The target is a MaoC-like domain-containing protein.

Target sequence: MVGPDPGMQRRLYFEDFEEGQVFELGEKTLTRDEIVAFAREFDPQPFHVDEEAAKGSAFGGLIASGWHTAAVFMRLYADAVLHRAESMGSPGVEELRWLKPVRPGDTLSARLVVLDTVPSRSRPGRGTVYFVSEVRNGRGEKVMSMKARGLFARRDGTH

Starting minibinder sequence: SKEGIKKMLERSEELLEKIEEGDLDSFVEYVPANYHLPPEVKEAYKEFRHKMVPVFFRGEGEETKQEMIKLMKEFIEVLKKELKK

Modelled complex:
Amino acid sequence: MVGPDPGMQRRLYFEDFEEGQVFELGEKTLTRDEIVAFAREFDPQPFHVDEEAAKGSAFGGLIASGWHTAAVFMRLYADAVLHRAESMGSPGVEELRWLKPVRPGDTLSARLVVLDTVPSRSRPGRGTVYFVSEVRNGRGEKVMSMKARGLFARRDGTH
Amino acid sequence: SKEGIKKMLERSEELLEKIEEGDLDSFVEYVPANYHLPPEVKEAYKEFRHKMVPVFFRGEGEETKQEMIKLMKEFIEVLKKELKK
């Protein structure tokens, strides 16, 4: 995990996002115990909690819940971007896809690409940032993608 | 400059080919590559982006693919016209 660059710790407002901007969000290695603990609480299907059941499944071994991968992404996004941004939440996720299994020991890295920024006409103090996020494993394979929007405050009503 | 427009056209035609093959996600990498364009071309690109991104966000499928192709071809025509000036 890479600590913040001192120059990157300034507050981010809507105007600080621009199309084509890429945020490298960092990485997280998922352990077997973490996979099982998450799944026992949130998604206790046999192939997420029981290694023998998982070996007999279509997956051939234990895999993380897709929701666990999404939670890891959310944490990396929060730590790298939202913590220092004037976030006003999100209206939802337009698309979320789980593309490949995530297994014990996988190192997940995330990135976020800003596709467009649109000032709100109905709420002049905020704007919408459209983005695509990707999570990849240590082999460079995309395991999750997301199309979503974030709402961010504008600087004191000025540009 | 005309060189910037030529580079943008080449990238645009490459993206169109990928979209026609069904690789809609190639659009994600296209957006960061926008460089060194005359102001009027930059405005045309912004207009194109504002139309394309909502279409891309509707999800995958033949309808999305066809609309993306249409918008891409329209933008390519703008680039070609700017090169002729």

All structures and binding changes described here come from a prediction model's assessment of each variant's interface, not from measurement.

The first variant changes binder Glu29 to Gln and Glu60 to Trp, and predicted affinity falls relative to the starting design, which serves as the baseline. In that design, Glu29 on helix 2 forms a salt bridge with target Arg111 while lying near the like charge of target Glu134. Glu60, in a loop, is similarly placed, pairing with target Arg97 close to target Glu95. Neither replacement is charged, so the loss of these ion pairs may outweigh any relief from repulsion. The variant cannot be placed reliably on the target, however, so its contacts are unknown and neither substitution can be singled out. Both are discarded.

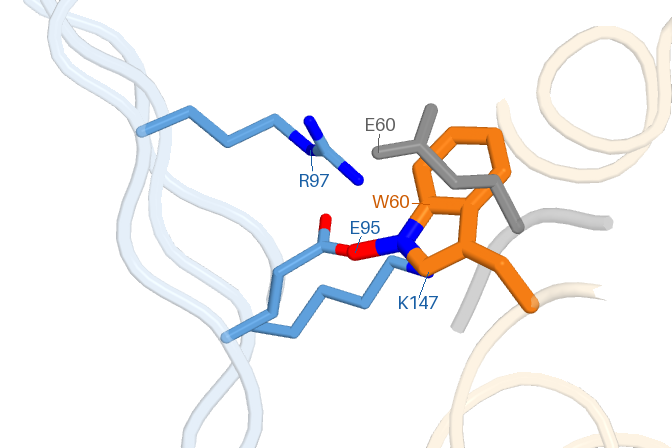
Binder Glu60 to Trp, with the old side chain in gray, the new one in orange, and target Glu95, Arg97 and Lys147 in blue. Dashes in these pictures mark polar contacts in a single prediction; the description keeps to bonds found in a majority of the models.

Changing Pro32 to Ala in helix 2 of the binder makes predicted affinity rise sharply. The proline has no consistent contact with the target, and the alanine only grazes target Gly20, Val22 and Val113. Its neighbours gain more: binder Val31 now rests against target Leu115, and binder Tyr35 lies against target Glu18 and hydrogen-bonds to it. Proline lacks a backbone amide hydrogen and constrains helix geometry, so alanine plausibly lets this segment settle more closely onto the target. This variant becomes the baseline.

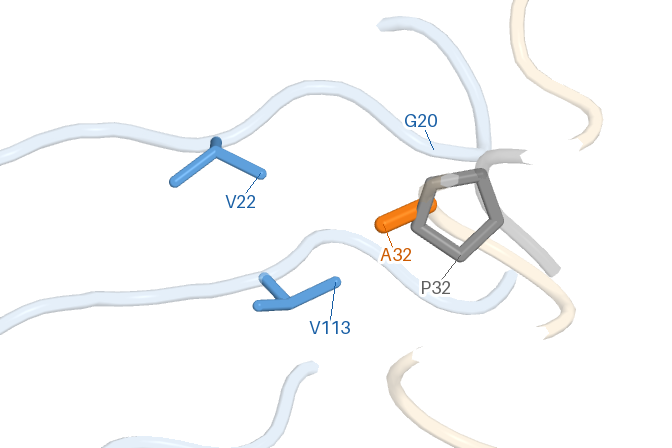
Binder Pro32 to Ala, shown with target Gly20, Val22 and Val113.

The next variant combines Pro54 to Arg in binder helix 3 with Val78 to Ile in helix 4, and it comes out ahead in the prediction. Neither position makes a lasting contact with the target before or after substitution, although binder Glu60 gains a salt bridge to target Lys147. Removing a proline may regularize helix 3, and isoleucine may improve packing within the binder, but the contacts do not establish either explanation. Both substitutions are carried forward.

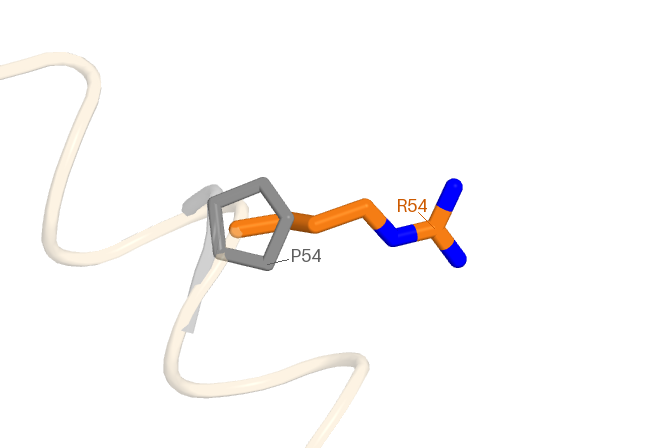
Binder Pro54 to Arg, with no target residue near enough to be drawn.

Substituting two adjacent residues of binder helix 3, Phe56 to Tyr and Phe57 to Glu, is predicted to be strongly deleterious. Tyr56 preserves what phenylalanine does there, contacting target Leu115 and Lys147 and keeping a backbone hydrogen bond with the latter. The change at position 57 is more disruptive. The phenylalanine ring lies against target Glu94, Tyr130, Lys147 and Ala148, whereas glutamate retains only the Tyr130 contact and gains a salt bridge to target Arg149 at the price of approaching the like charge of Glu94. Elsewhere, binder Tyr35 loses its packing against target Glu18, and binder Glu60 its bridge to Lys147. Loss of the ring at position 57 is the likelier cause, though it is not tested alone. The baseline is unchanged.

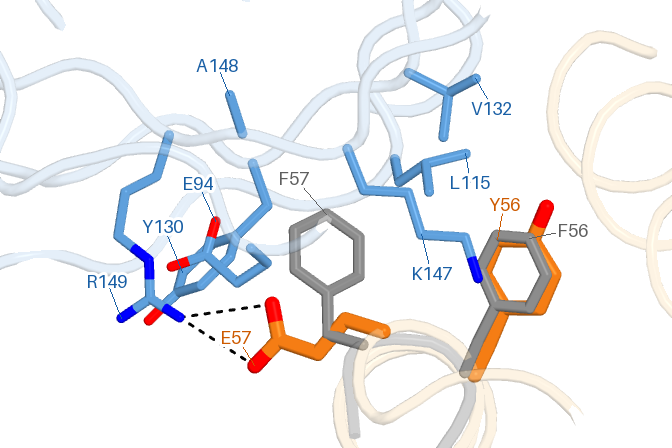
Binder Phe56 to Tyr and Phe57 to Glu, among target residues including Glu94, Leu115, Tyr130, Lys147 and Arg149.

A variant carrying Val31 to Ala in helix 2, Tyr35 to Arg in the following loop and Arg49 to Lys in helix 3 is a much poorer predicted binder. Where Val31 sits against target Leu115, the shorter alanine only brushes that residue and target Gly20. Arg35 exchanges the tyrosine's hydrogen bond to target Glu18 for a salt bridge and stays against target Gly20 and Gln21. Lys49 keeps the arginine's salt bridge to target Glu19 and its hydrogen bond to the Leu115 backbone, but lacks its bridge to target Asp116. Binder Phe57 gains contact with Leu115. Thinner hydrophobic packing at position 31 and the missing ion pair at position 49 could both contribute, but the effects cannot be separated, and the variant is set aside.

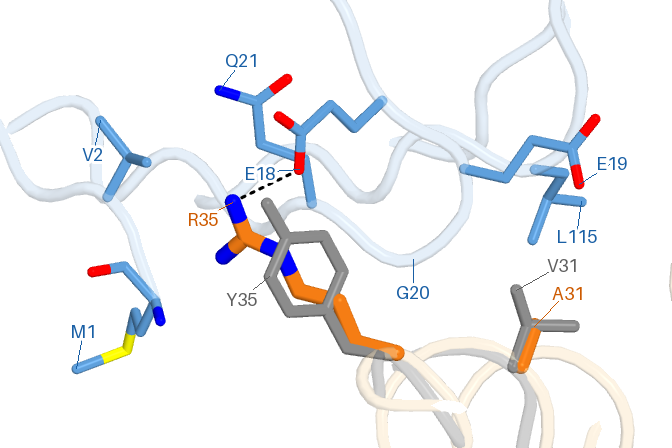
Binder Tyr35 to Arg and Val31 to Ala, with target residues including Glu18, Glu19, Gly20, Gln21 and Leu115.

Predicted affinity falls steeply when binder Glu29 to Arg, Ala32 to Leu and Phe56 to Ile are introduced together. No dependable bound arrangement emerges, so only the baseline contacts can guide interpretation. Arginine at position 29 would face target Arg111 with a like charge, leucine adds bulk where alanine just reaches the target, and the branched isoleucine may fit less well than a flat ring against target Leu115 and Lys147. Any of these could contribute, and none is retained.

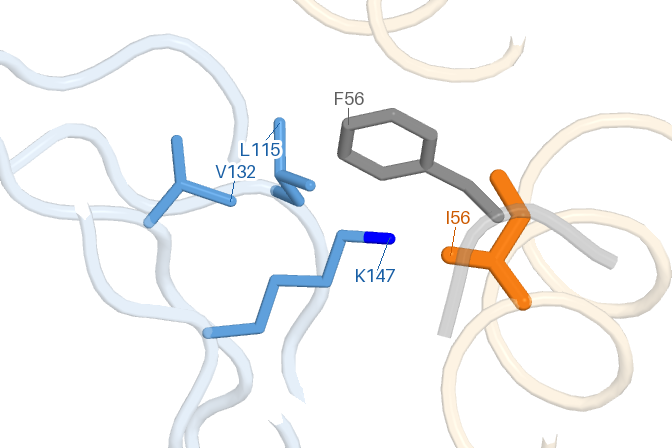
Binder Phe56 to Ile, shown with target Leu115, Val132 and Lys147.

With His50 to Met in helix 3 and Gly59 to Ser in the loop beyond it, the binder comes out behind in the prediction. His50 hydrogen-bonds to target Asp116, whereas methionine has no side-chain donor and makes only glancing contact with the aspartate. The marginal contact between Gly59 and target Lys147 also disappears with serine. The lost hydrogen bond offers a simple explanation, although the loop may also depend on the flexibility of glycine. The baseline keeps both original residues.

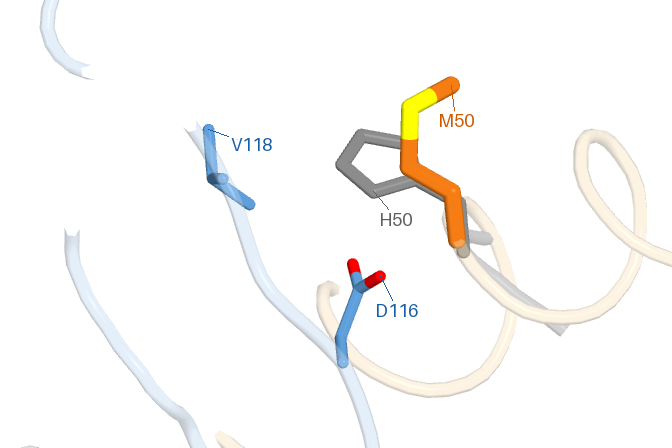
Binder His50 to Met, beside target Asp116 and Val118.

Reverting binder Ala32 to Pro while changing Phe57 to Leu produces a large drop in predicted affinity. Pro32 only skims target Glu19, and interactions that arrived with alanine are undone: binder Val31 leaves target Leu115 for Gly20, and binder Tyr35 loses its hydrogen bond to target Glu18. Binder Tyr45 picks up a hydrogen bond to Glu19, consistent with a shift in how the binder sits. Leu57, meanwhile, reaches target Tyr130 and Lys147 but no longer Glu94 or Ala148. The earlier single substitution at position 32 implicates the proline, and the reduced coverage at position 57 may add to the cost. Neither change is kept.

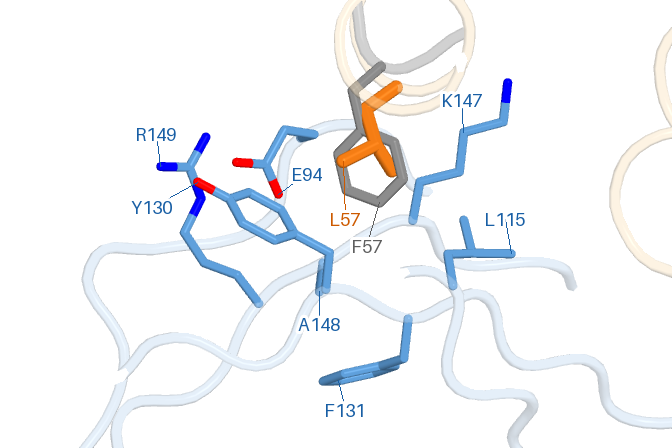
Binder Phe57 to Leu, among target residues including Glu94, Tyr130, Lys147 and Ala148.

Pairing binder Arg49 to Lys with Gly59 to Gln is predicted to be deleterious. Here lysine reproduces the arginine's salt bridges to target Glu19 and Asp116, as well as its hydrogen bond to the backbone of target Leu115. Gln59 loses the glycine's faint contact with target Lys147, while binder His50 gains packing against Asp116 and binder Glu60 a salt bridge to target Arg97. These contacts do not explain the decline. Since this variant and the one containing Ser59 both fall behind, the loop may prefer glycine, but neither isolates that effect. The baseline stands.

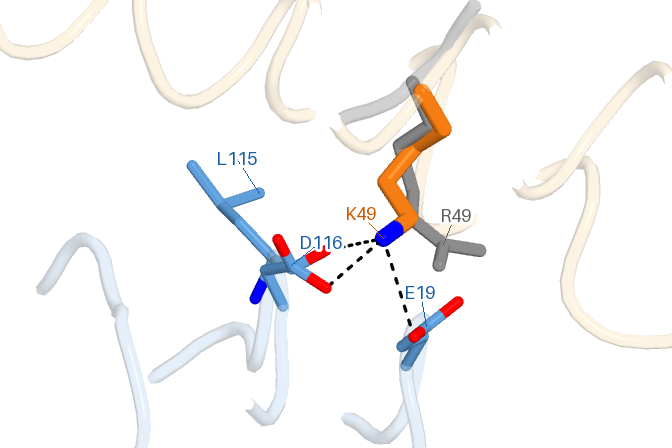
Binder Arg49 to Lys, shown with target Glu19, Leu115 and Asp116.

The binder substitutions Val31 to Leu, Arg49 to Lys and Phe57 to Met together come out far behind in the prediction. Leu31 still meets target Leu115, and Met57 still contacts target Glu94, Tyr130, Lys147 and Ala148. Lys49 keeps the salt bridges but loses the hydrogen bond to the Leu115 backbone, and binder Val53 parts from target Tyr130. These differences seem modest for so large an effect. One possibility is that flexible methionine touches the same residues as a rigid aromatic ring without fitting them as closely, though the other substitutions may share the responsibility. All three are dropped.

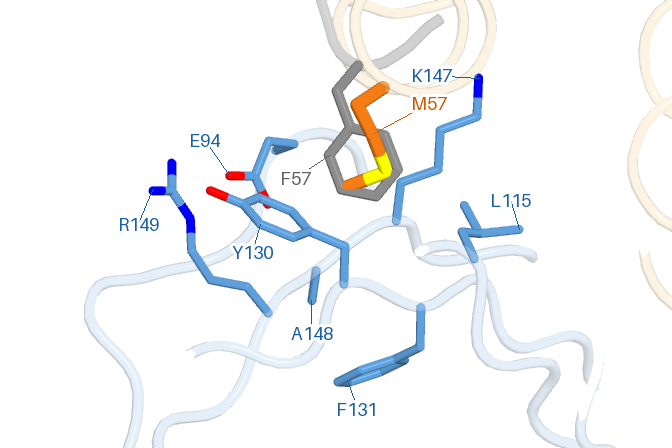
Binder Phe57 to Met, with target residues including Glu94, Tyr130, Phe131, Lys147 and Ala148.

On its own, Ala32 to Leu gives a poorer predicted binder. Leucine makes fuller contact than alanine with target Gly20 and Val113, and binder Val28 gains contact with target Leu115. In exchange, binder Tyr35 no longer lies against target Glu18 and Gln21, and binder Arg49 loses its hydrogen bond to the Leu115 backbone. The larger side chain appears to act as a wedge, improving its own packing while disturbing the interactions around it. Alanine remains in the baseline.

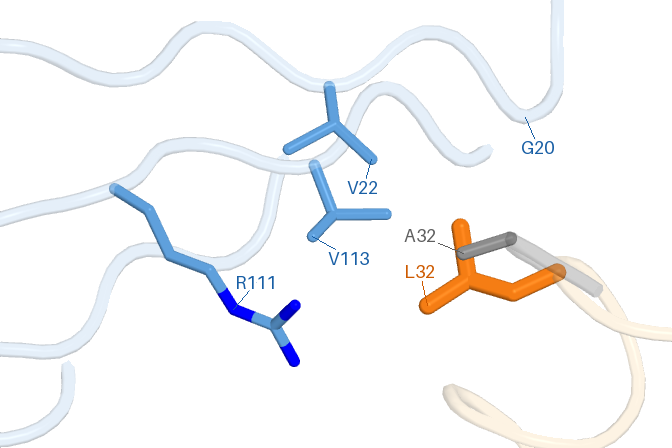
Binder Ala32 to Leu, beside target Gly20, Val22, Arg111 and Val113.

Shortening binder Glu29 to Asp is predicted to be neutral. Aspartate keeps the salt bridge to target Arg111 and, like glutamate, lies close to target Glu134. This suggests that the site accepts a carboxylate at either length. With no clear gain, the baseline retains Glu29.

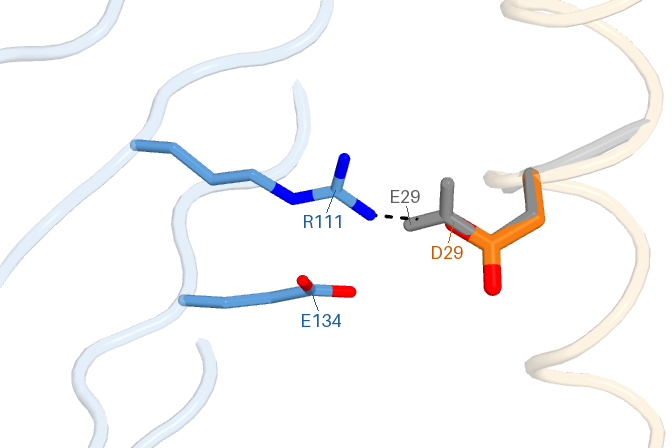
Binder Glu29 to Asp, shown with target Arg111 and Glu134.

When the binder takes Tyr35 to Arg, Ala44 to Glu and Glu60 to Gly, predicted affinity rises. Tyr35 lies along the target from Glu18 to Gln21 and hydrogen-bonds to Glu18; arginine forms a salt bridge with that acid and keeps the contacts with Gly20 and Gln21. Position 44, on helix 3, has no persistent target contact in either form. Gly60 gives up the salt bridge to target Lys147 but also removes a negative charge near target Glu95. Better charge matching in either loop could account for the gain. Arg35 makes the same contacts in the much poorer variant containing Ala31 and Lys49, so accompanying substitutions evidently matter, and it cannot be credited alone. All three substitutions enter the baseline.

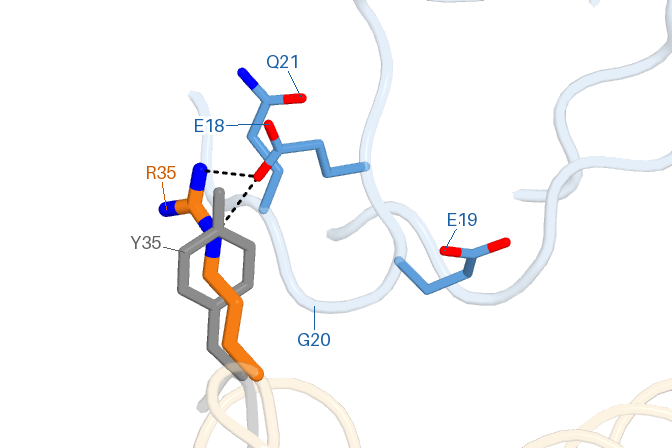
Binder Tyr35 to Arg, alongside target Glu18, Glu19, Gly20 and Gln21.

Changing Val28 to Trp in binder helix 2 sends predicted affinity sharply down. Valine sits on a hydrophobic patch formed by the target strand residues Val113, Leu115 and Val132. Tryptophan keeps these contacts and extends onto target Arg111 and Glu134, while binder Glu29 loses its salt bridge to Arg111. The indole is probably too large for the patch and intrudes on its charged border, so a broader footprint yields a worse fit. Val28 is retained.

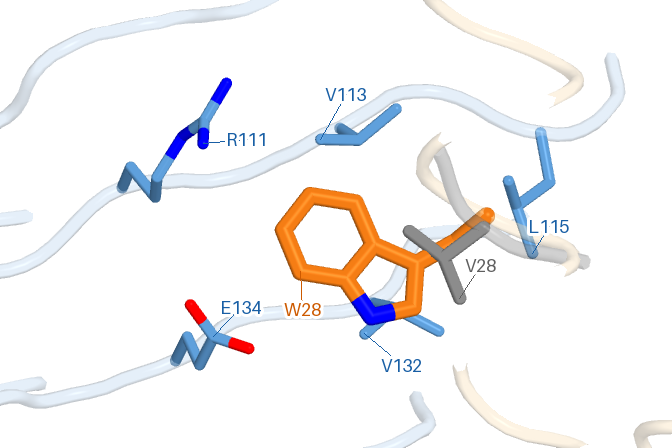
Binder Val28 to Trp, shown with target Arg111, Val113, Leu115, Val132 and Glu134.

Combining binder Arg35 to Leu with Phe57 to Ile is predicted to be highly deleterious. Leu35 touches target Glu18 and Gly20 but cannot replace the salt bridge, and it loses contact with target Gln21. Ile57 keeps target Glu94, Tyr130 and Lys147 but misses Phe131 and Ala148, which the ring reaches in the current baseline. Binder Val53 again separates from Tyr130. Both the lost charge pair and the reduced packing are plausible causes, and the baseline stays as it is.

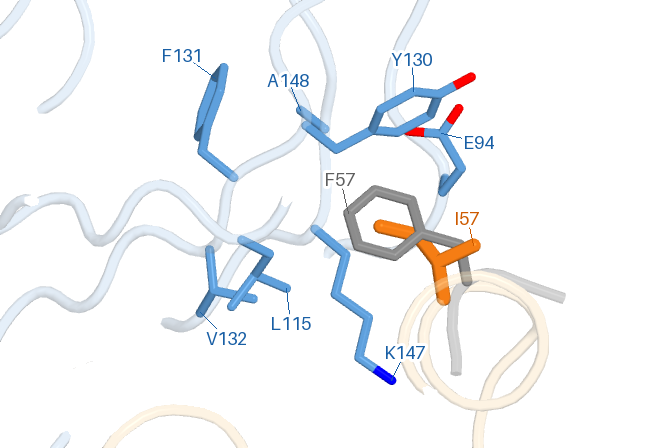
Binder Phe57 to Ile, among target residues including Glu94, Tyr130, Phe131, Lys147 and Ala148.

The best design overall therefore carries Pro32 to Ala, Tyr35 to Arg, Ala44 to Glu, Pro54 to Arg, Glu60 to Gly and Val78 to Ile. Its predicted affinity is far higher than that of the starting design, and its interface is modelled with confidence.

Final minibinder sequence: SKEGIKKMLERSEELLEKIEEGDLDSFVEYVAANRHLPPEVKEEYKEFRHKMVRVFFRGGGEETKQEMIKLMKEFIEILKKELKK

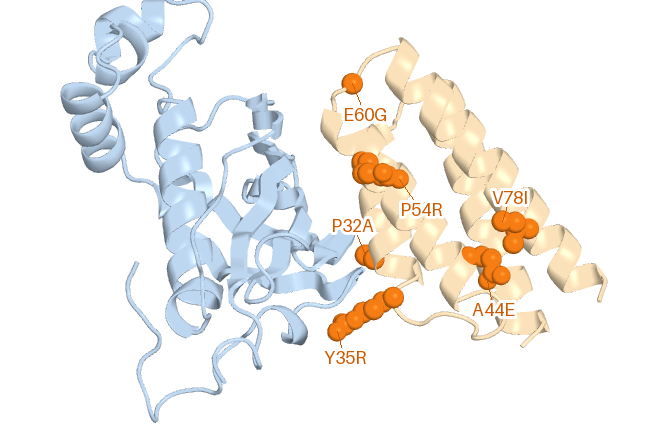
The whole final complex, with the target in pale blue, the binder in pale orange and the side chains that differ from the start as orange spheres.

Against this target, the predictions favor a binder that covers the exposed strands with hydrophobic side chains of closely matched size. Compact valines at binder positions 28 and 31 serve the patch around target Val113, Leu115 and Val132, while binder Val53, which is never varied, lies against target Leu115, Asp116 and Tyr130. Aromatic rings suit binder positions 56 and 57, around target Lys147 and Tyr130. Every variant lacking Phe57 is a much poorer predicted binder, although each also carries other substitutions. The clearest single gain comes at binder position 32, where a small, helix-compatible alanine is preferred to both proline and leucine.

Around this core, the predictions favor polar partners for the target's charges: arginine at binder position 35 for target Glu18, arginine at 49 for target Glu19, Asp116 and the Leu115 backbone, a hydrogen-bond donor at 50 for Asp116, and either acidic residue at 29 for target Arg111. These preferences, like that for glycine at binder position 59, rest mostly on combined substitutions and are less certain. The changes to avoid are proline at binder position 32, added bulk at 28 or 32, and loss of the ring at 57. Additional contact appears to be a poor trade when it displaces the salt bridges and hydrogen bonds around it.